Fitting a nanobody to a DUF3168 domain-containing protein

How can one binding surface satisfy exposed backbone, nonpolar side chains and charges of both signs? That is the problem posed by this site, made largely of strands and loops, on a DUF3168 domain-containing protein from Alphaproteobacteria. Every structure and outcome here comes from computational prediction, not measurement.

Target: MTDAALELQKAVFGALAANAALVSALGGRKLHDLAPVRTAYPYVTFGPASTHDWSTDTEEGDEHFFTINVWSSGKGRSEALQLMGLIETALAALPAAITPYVLVNLRRESREIRFDEDLAAYHGLMRFRAVTEPA

Starting nanobody: QVQLQESGGGLVQPGGSLRLSCAASGSISRYNSMGWYRQTPGNQRELVATILYDGSTYYADSLKGRFTISRENAENTVYLQMNSLKPEDTAIYYCKYFGYDSYDRPRTYWGQGTQVTVSS

Modelled complex:
Amino acid sequence: MTDAALELQKAVFGALAANAALVSALGGRKLHDLAPVRTAYPYVTFGPASTHDWSTDTEEGDEHFFTINVWSSGKGRSEALQLMGLIETALAALPAAITPYVLVNLRRESREIRFDEDLAAYHGLMRFRAVTEPA
Amino acid sequence: QVQLQESGGGLVQPGGSLRLSCAASGSISRYNSMGWYRQTPGNQRELVATILYDGSTYYADSLKGRFTISRENAENTVYLQMNSLKPEDTAIYYCKYFGYDSYDRPRTYWGQGTQVTVSS
Repeated sequence: MTDAALELQKAVFGALAANAALVSALGGRKLHDLAPVRTAYPYVTFGPASTHDWSTDTEEGDEHFFTINVWSSGKGRSEALQLMGLIETALAALPAAITPYVLVNLRRESREIRFDEDLAAYHGLMRFRAVTEPA
Repeated sequence: QVQLQESGGGLVQPGGSLRLSCAASGSISRYNSMGWYRQTPGNQRELVATILYDGSTYYADSLKGRFTISRENAENTVYLQMNSLKPEDTAIYYCKYFGYDSYDRPRTYWGQGTQVTVSS
């Protein structure tokens, strides 16, 4: 039995990788769980994720929390803001069927941006909440 | 609790169009989603389309391009525009509502279904 969290992660990665505007703005397919050493800015990393059973009397399902990080060395916030917007656009193309599951809900919980002094880079942090059910 | 009222089904010729609607009432949450599923006798219910609170849409791959889901921002009403209908689209179409209760717990509600029949 394939895990809902794994299938969701595959679908999220696929949607981001398939968005030509995002890939172009990154300067390539720079989407990583763990960024290779010396990865050039900008790039995207997948952050912490958790999955919780939300089953009710009438339905079975999982609730997922996941994060996506944008890293940018631009001269201000604009590149990071652009990339976060493109990520939201790309996630609008997620398939409803992530077999053997169905994506029931996806909500952007928050997005924030800060300058990381140690890395000399802007960090855009996006938190998402998703709900899946067995198909 | 949420109540769903579906309408718009019926008999239509191949190549024709129908517009289904589903109005949700009751304890409507902000971060809801609504969608359409369909079912033929002896088969599992299958997803047709889902629309989120922010207007983002998701379609079953096989139906993309012929069916369009939309929602009325203020009315908690979802529509399914079905164009270029084929006999294989004949099914009972169910509205589904997903939302969070006052304890931020996920909740799902289903409509009674509306019959769509495509035949010459």

Numbering runs sequentially along each chain, without an antibody scheme. Each variant edits the incumbent, the best binder so far.

1. Does the variant with phenylalanine 98 to tryptophan and tyrosine 100 to methionine hold the target more tightly? Binder Phe98 rests on target Val104, Asn105 and Val131, and Tyr100 on target Arg107 and Arg129. Result: Seemingly not; its predicted grip loosens. No reliable pose emerges, neither edit can be blamed alone, and both are dropped.

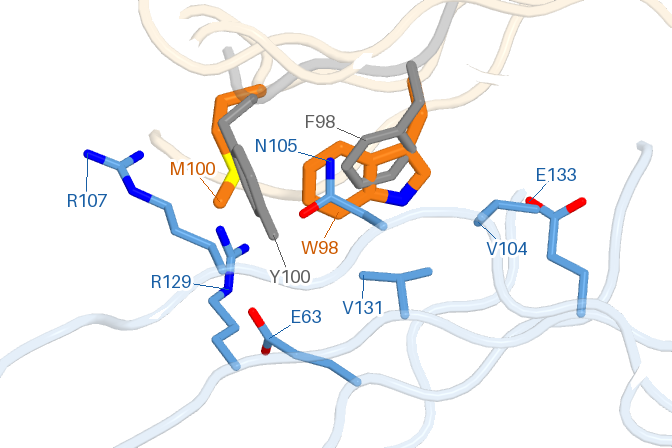
Phenylalanine 98 to tryptophan and tyrosine 100 to methionine near target Val104, Arg107 and Arg129, with old side chains gray, new ones orange and target residues blue. Dashes in these pictures mark polar contacts in a single prediction; only those that persist from model to model count as bonds in the text.

2. Is binding gained or reduced with threonine 108 to serine? Binder Thr108 lies against target Glu59 and hydrogen-bonds to target Glu133. Result: Reduced, in the prediction. The variant's placement is uncertain. Serine keeps the hydroxyl, so threonine's methyl group may help with packing or orientation here. The starting design stays.

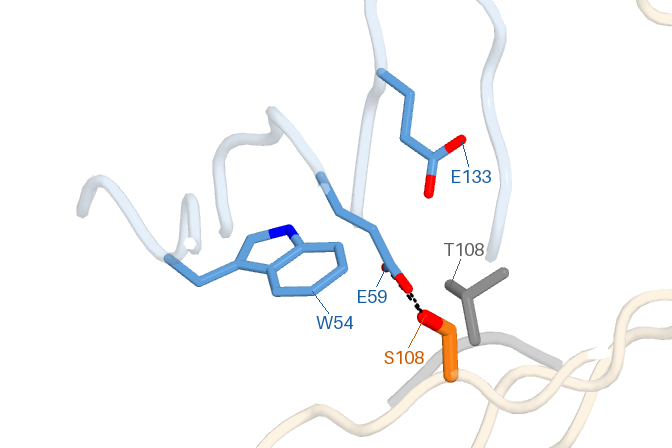
Threonine 108 to serine beside target Trp54, Glu59 and Glu133.

3. What would you expect from tyrosine 58 to asparagine with tyrosine 100 to glycine? Binder Tyr58 hydrogen-bonds to the target's Leu91 backbone and covers its Ala92, Leu94, Ala96 and Leu103; Tyr100 meets the two target arginines. Result: Expect weaker binding, likely. There is no dependable pose, though removing two rings plausibly costs packing. Neither edit is kept.

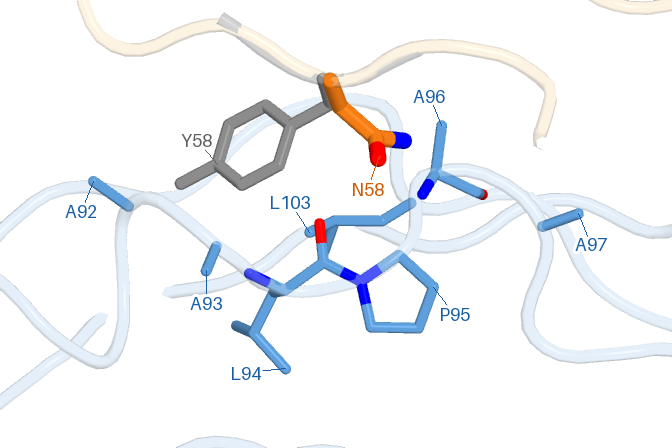
Tyrosine 58 to asparagine, overlaid on the earlier pose, near target Ala92, Leu94, Ala96 and Leu103.

4. Does the serine 33 to alanine variant hold on more tightly? Binder Ser33 hydrogen-bonds to the target's Val104 backbone and to its Asn105. Result: Seemingly not; the modelled hold weakens. The complex is uncertain, but alanine lacks the hydroxyl that makes those bonds, a likely cause. Serine stays.

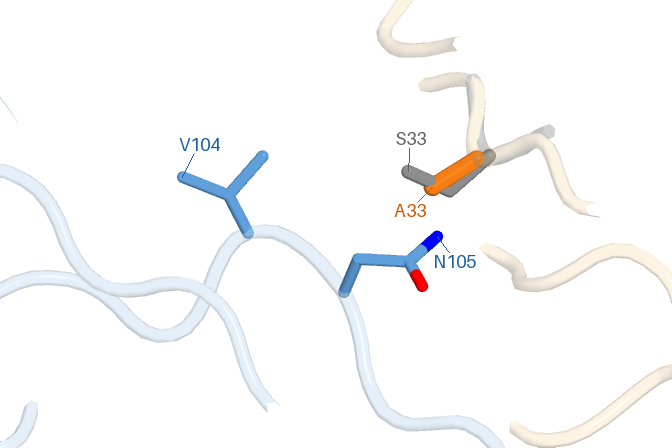
Serine 33 to alanine, overlaid on the earlier pose, beside target Val104 and Asn105.

5. Is binding gained or reduced with tyrosine 58 to arginine and threonine 108 to histidine? Binder Tyr58 covers the target's alanine and leucine patch, while Thr108 meets target Glu59 and Glu133. Result: Reduced, as computed. No trustworthy pose shows whether the charge, the bulkier histidine or both are responsible. The incumbent stands.

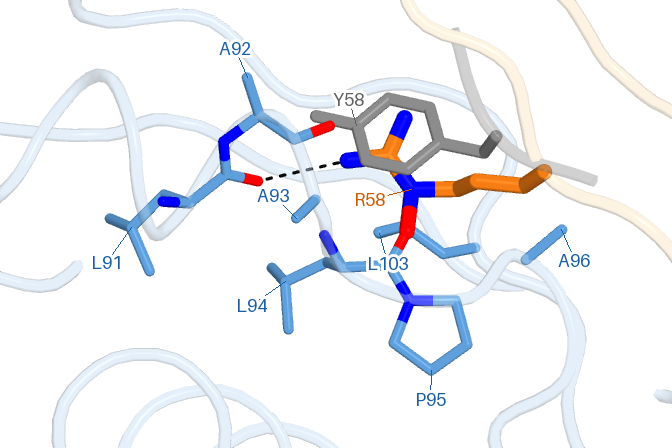
Tyrosine 58 to arginine near target Leu91, Ala92, Leu94, Ala96 and Leu103.

6. What would you expect from aspartate 54 to serine with phenylalanine 98 to tryptophan? Binder Asp54 has no lasting contact, and Phe98 sits on target Val104, Asn105 and Val131. Result: Expect stronger binding, probably. Trp98 keeps those partners, Ser54 grazes target Ala92, and the pose shifts. Binder Leu52 moves from target Leu106 to Leu103 and Val104, binder Ser56 hydrogen-bonds to the target's Leu94 backbone, and binder Leu47 and Tyr53 lose packing. Neither edit earns sole credit; both carry forward.

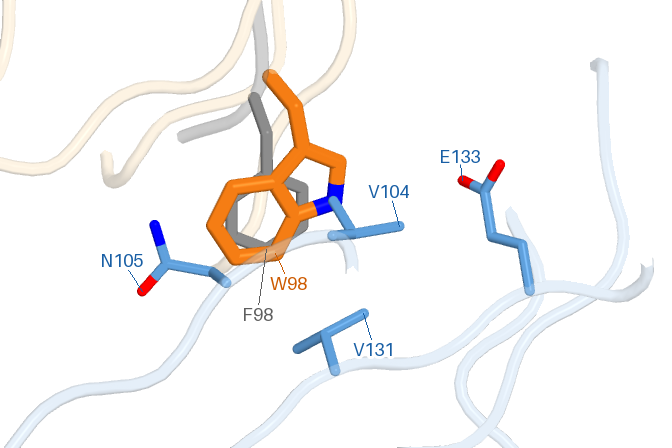
Phenylalanine 98 to tryptophan among target Val104, Asn105, Val131 and Glu133.

7. Does threonine 108 to serine tighten the new incumbent's hold? Binder Thr108 now only brushes target Thr56 and Glu59. Result: Seemingly yes, by prediction. Ser108 settles against target Trp54, binder Tyr37 gains a hydrogen bond to target Glu133, and binder Leu47 reaches target Val102. The edit that loses in variant 2 is now kept, probably because the shifted pose gives it different neighbours.

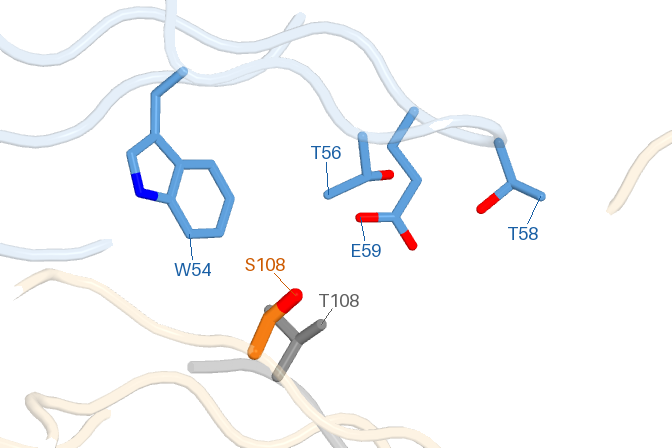
Threonine 108 to serine near target Trp54, Thr56, Thr58 and Glu59.

8. Is binding gained or reduced on returning tryptophan 98 to phenylalanine? Binder Trp98 now contacts target Trp54, Val104 and Glu133, hydrogen-bonding to the last. Result: Neither; predicted binding is about unchanged. Phe98 meets target Trp54, Val104, Asn105 and Val131, while binder Pro106 loses target Val131. Either ring apparently serves in this setting. The incumbent keeps tryptophan.

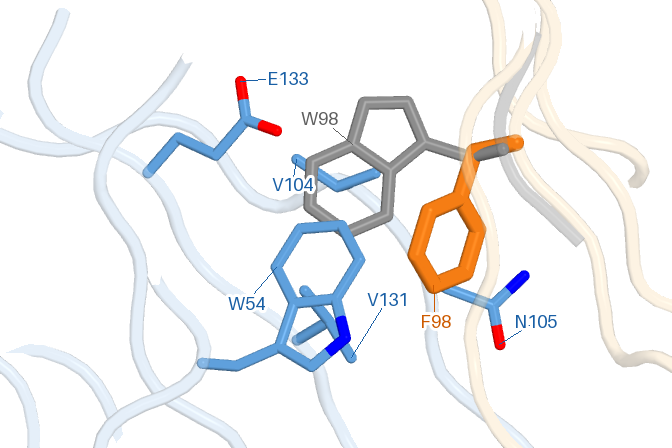
Tryptophan 98 to phenylalanine among target Trp54, Val104, Asn105, Val131 and Glu133.

9. What would you expect from tyrosine 100 to leucine with arginine 107 to valine? Binder Tyr100 hydrogen-bonds to target Asn105 and lies against target Arg107 and Arg129; the binder's own Arg107 skims target Trp54. Result: Expect much weaker binding. No firm pose emerges. Losing a flat ring suited to arginine packing may matter, but the edits are not separated. Both are discarded.

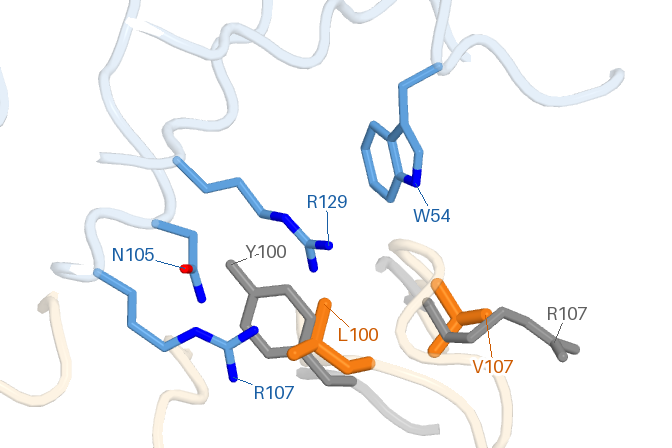
Tyrosine 100 to leucine and arginine 107 to valine near target Trp54, Asn105, Arg107 and Arg129.

10. Does the serine 33 to tyrosine variant grip more tightly? Binder Ser33 hydrogen-bonds to the target's Val104 backbone. Result: Seemingly not; its predicted grip loosens greatly. It cannot be placed reliably, perhaps because the large ring crowds the strand and carries the hydroxyl too far out. Serine remains.

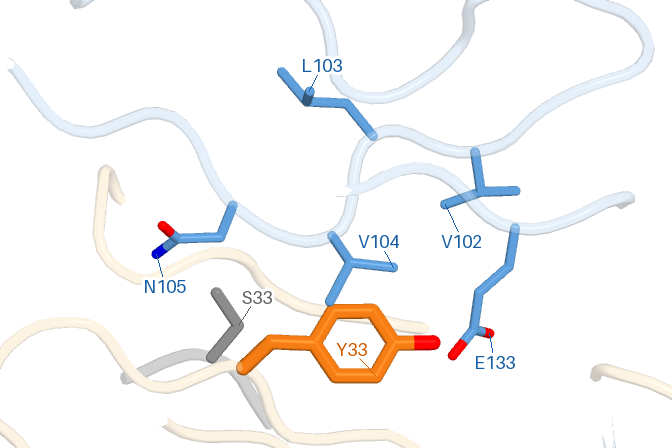
Serine 33 to tyrosine near target Val102, Leu103, Val104 and Asn105.

11. Is binding gained or reduced with aspartate 104 to phenylalanine? Binder Asp104 forms salt bridges with target Arg107 and Arg129, bonds to the latter through its backbone, and sits near the like charge of target Glu109. Result: Sharply reduced, as modelled. The pose is unresolved, but pairing with the arginines probably outweighs any repulsion from the glutamate. Aspartate stays.

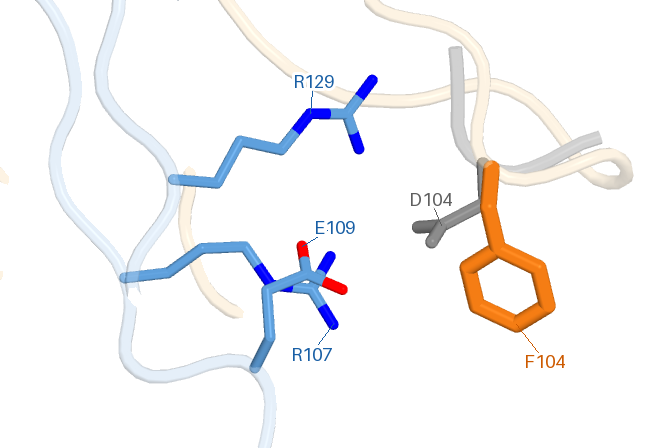
Aspartate 104 to phenylalanine beside target Arg107, Glu109 and Arg129.

12. What would you expect from lysine 96 to histidine with arginine 107 to methionine? Binder Lys96 forms salt bridges with target Glu59 and Glu133, and binder Arg107 lightly touches target Trp54. Result: Expect far weaker binding. No convincing pose appears. Histidine, shorter and mostly neutral, would probably lose those bridges, although the other edit may contribute. Neither is kept.

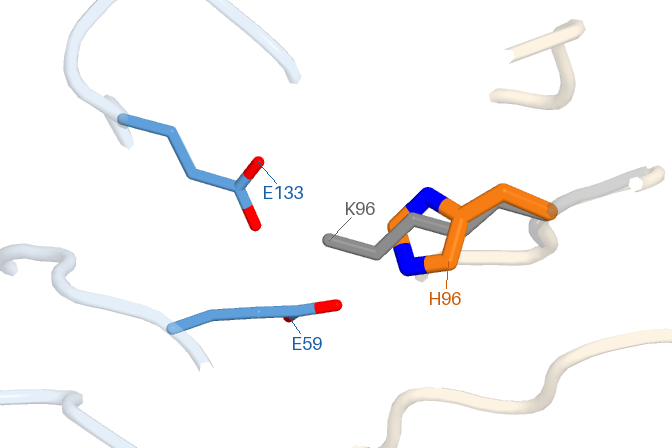
Lysine 96 to histidine, overlaid on the earlier pose, near target Glu59 and Glu133.

13. Does the serine 33 to threonine variant hold on more tightly? Binder Ser33 still bonds to the target's Val104 backbone. Result: Seemingly not; its computed grip stays similar. Thr33 preserves that bond and adds packing on the same valine. Other packing is traded, and binder Tyr37 and Trp98 lose their hydrogen bonds to target Glu133. A small hydroxyl-bearing residue seems sufficient, and the incumbent is unchanged.

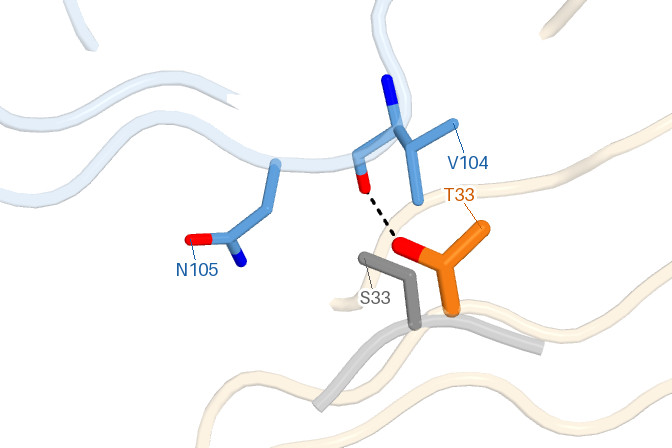
Serine 33 to threonine beside target Val104 and Asn105.

14. Is binding gained or reduced with lysine 96 to asparagine? Binder Lys96 pairs with target Glu59 and Glu133. Result: Greatly reduced, in the prediction. There is no settled pose, but this edit isolates the lysine, suggesting that its charge and reach matter at this acidic patch. Lysine is retained.

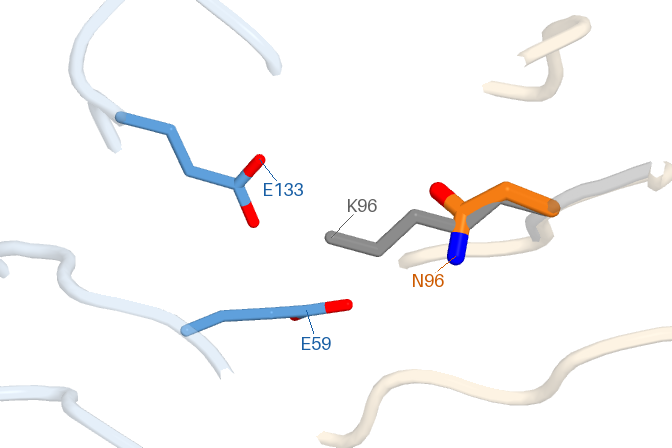
Lysine 96 to asparagine, overlaid on the earlier pose, near target Glu59 and Glu133.

15. What would you expect from proline 106 to isoleucine? Binder Pro106 makes a backbone hydrogen bond to target Trp54 and contacts target Trp54, Glu63, Arg129 and Val131. Result: Expect much stronger binding, probably. Ile106 keeps the bond and nestles against target Trp54, Asn105 and Val131, while binder Trp98 loses its packing against target Glu133. The branched side chain may fit this largely nonpolar patch better, or removing proline may relax the loop. This variant becomes the incumbent.

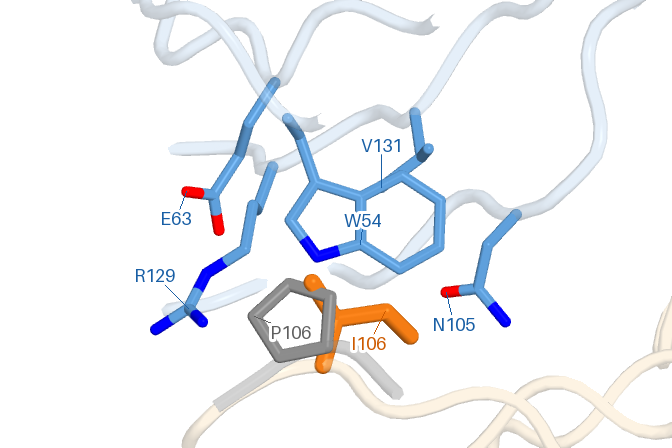
Proline 106 to isoleucine among target Trp54, Glu63, Asn105, Arg129 and Val131.

16. Does the variant with serine 29 to aspartate and serine 56 to glycine hold more tightly? Binder Ser29 has no consistent partner, and Ser56 bonds to the target's Leu94 backbone. Result: Seemingly not; the predicted hold is similar. Asp29 gains a salt bridge to target Arg107 as binder Asp104 loses one. Gly56 only skims the target loop, where binder Thr57 gains a backbone bond to Ala96, while binder Ser33 and Tyr100 lose bonds to target Asn105. Gains and losses may cancel; neither edit is kept.

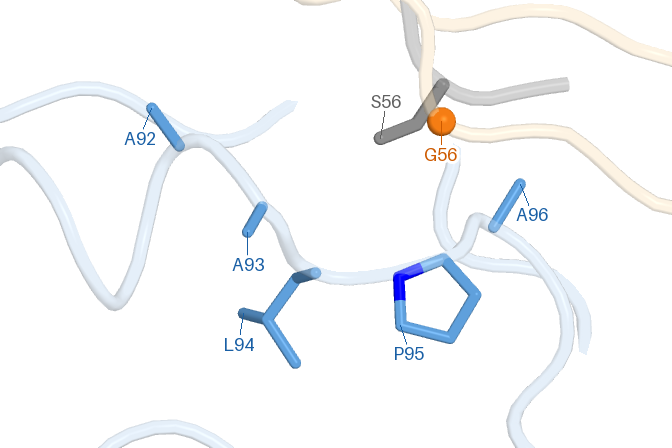
Serine 56 to glycine near target Leu94, Pro95 and Ala96.

17. Is binding gained or reduced with tyrosine 31 to arginine? Binder Tyr31 bonds through its backbone to target Asn105 and leans on target Arg107. Result: Reduced, as computed. Arg31 keeps both contacts, but binder Ser33 loses its bond to target Asn105, and binder Ser54 leaves target Ala92. Setting two positive charges together may disturb the fit. Tyrosine stays.

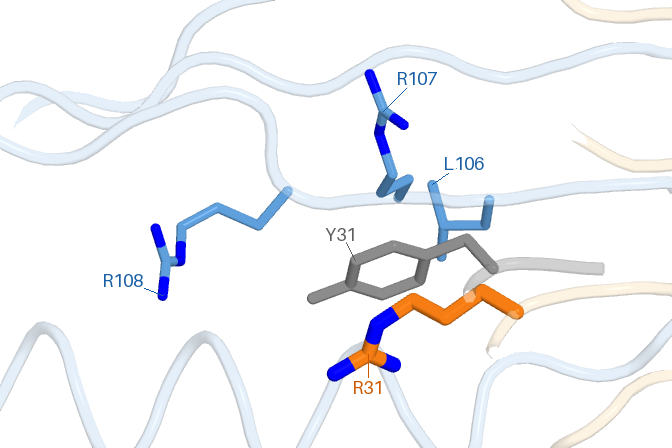
Tyrosine 31 to arginine beside target Leu106, Arg107 and Arg108.

18. What would you expect from serine 33 to histidine? Binder Ser33 hydrogen-bonds to the target's Val104 backbone and its Asn105. Result: Expect far weaker binding, likely. The placement is unreliable; like tyrosine, histidine is probably too bulky so close to the strand. The incumbent stands.

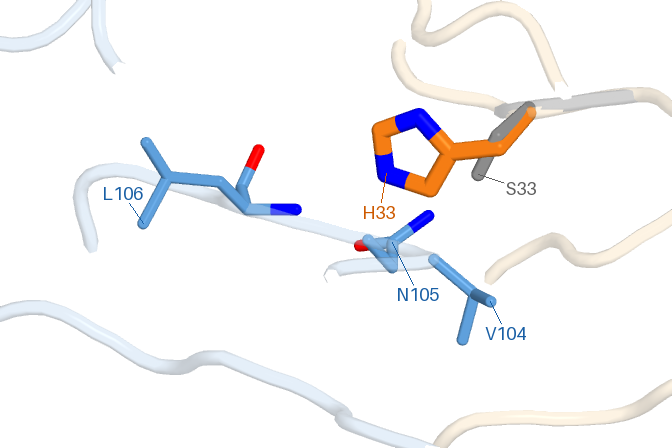
Serine 33 to histidine, overlaid on the earlier pose, near target Val104, Asn105 and Leu106.

The best design overall is variant 15, predicted to bind far better than the start. It carries aspartate 54 to serine, phenylalanine 98 to tryptophan, proline 106 to isoleucine and threonine 108 to serine.

Final nanobody: QVQLQESGGGLVQPGGSLRLSCAASGSISRYNSMGWYRQTPGNQRELVATILYSGSTYYADSLKGRFTISRENAENTVYLQMNSLKPEDTAIYYCKYWGYDSYDRIRSYWGQGTQVTVSS

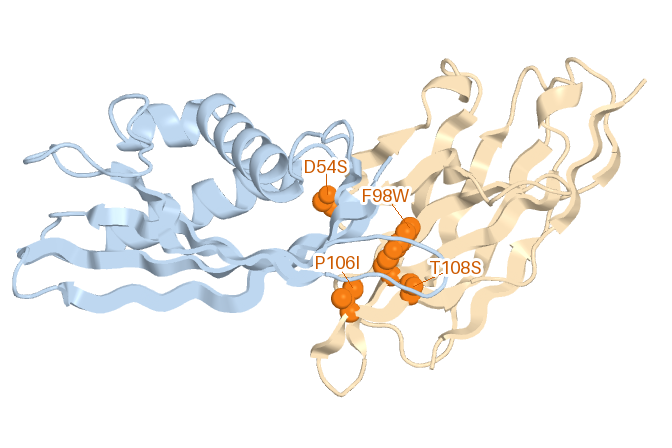
The whole final complex, with the target pale blue, the binder pale orange and side chains that differ from the start as orange spheres.

At the centre of this site, the predictions favor a small hydroxyl-bearing residue at binder position 33, serine or threonine, to meet the target's Val104 backbone. Alanine and bulky rings both fare worse. Over target Trp54, Val104 and Val131, they favor isoleucine at binder position 106 and an aromatic ring at 98, where tryptophan and phenylalanine perform alike when compared directly.

Around that centre, they favor complementary charges: binder Lys96 facing target Glu133, and binder Asp104 facing target Arg107 and Arg129. Tyrosines at binder positions 31 and 100 accompany those arginines, and binder Tyr58 covers target Ala96, Ala97 and Val102, although the evidence for 58 and 100 comes only from paired edits.

The changes to avoid, on these predictions, are removing either salt-bridging charge, crowding binder position 33 and putting arginine at 31. Serine at binder position 108 is favored only after the pose shifts, so that choice depends on how the rest of the nanobody sits.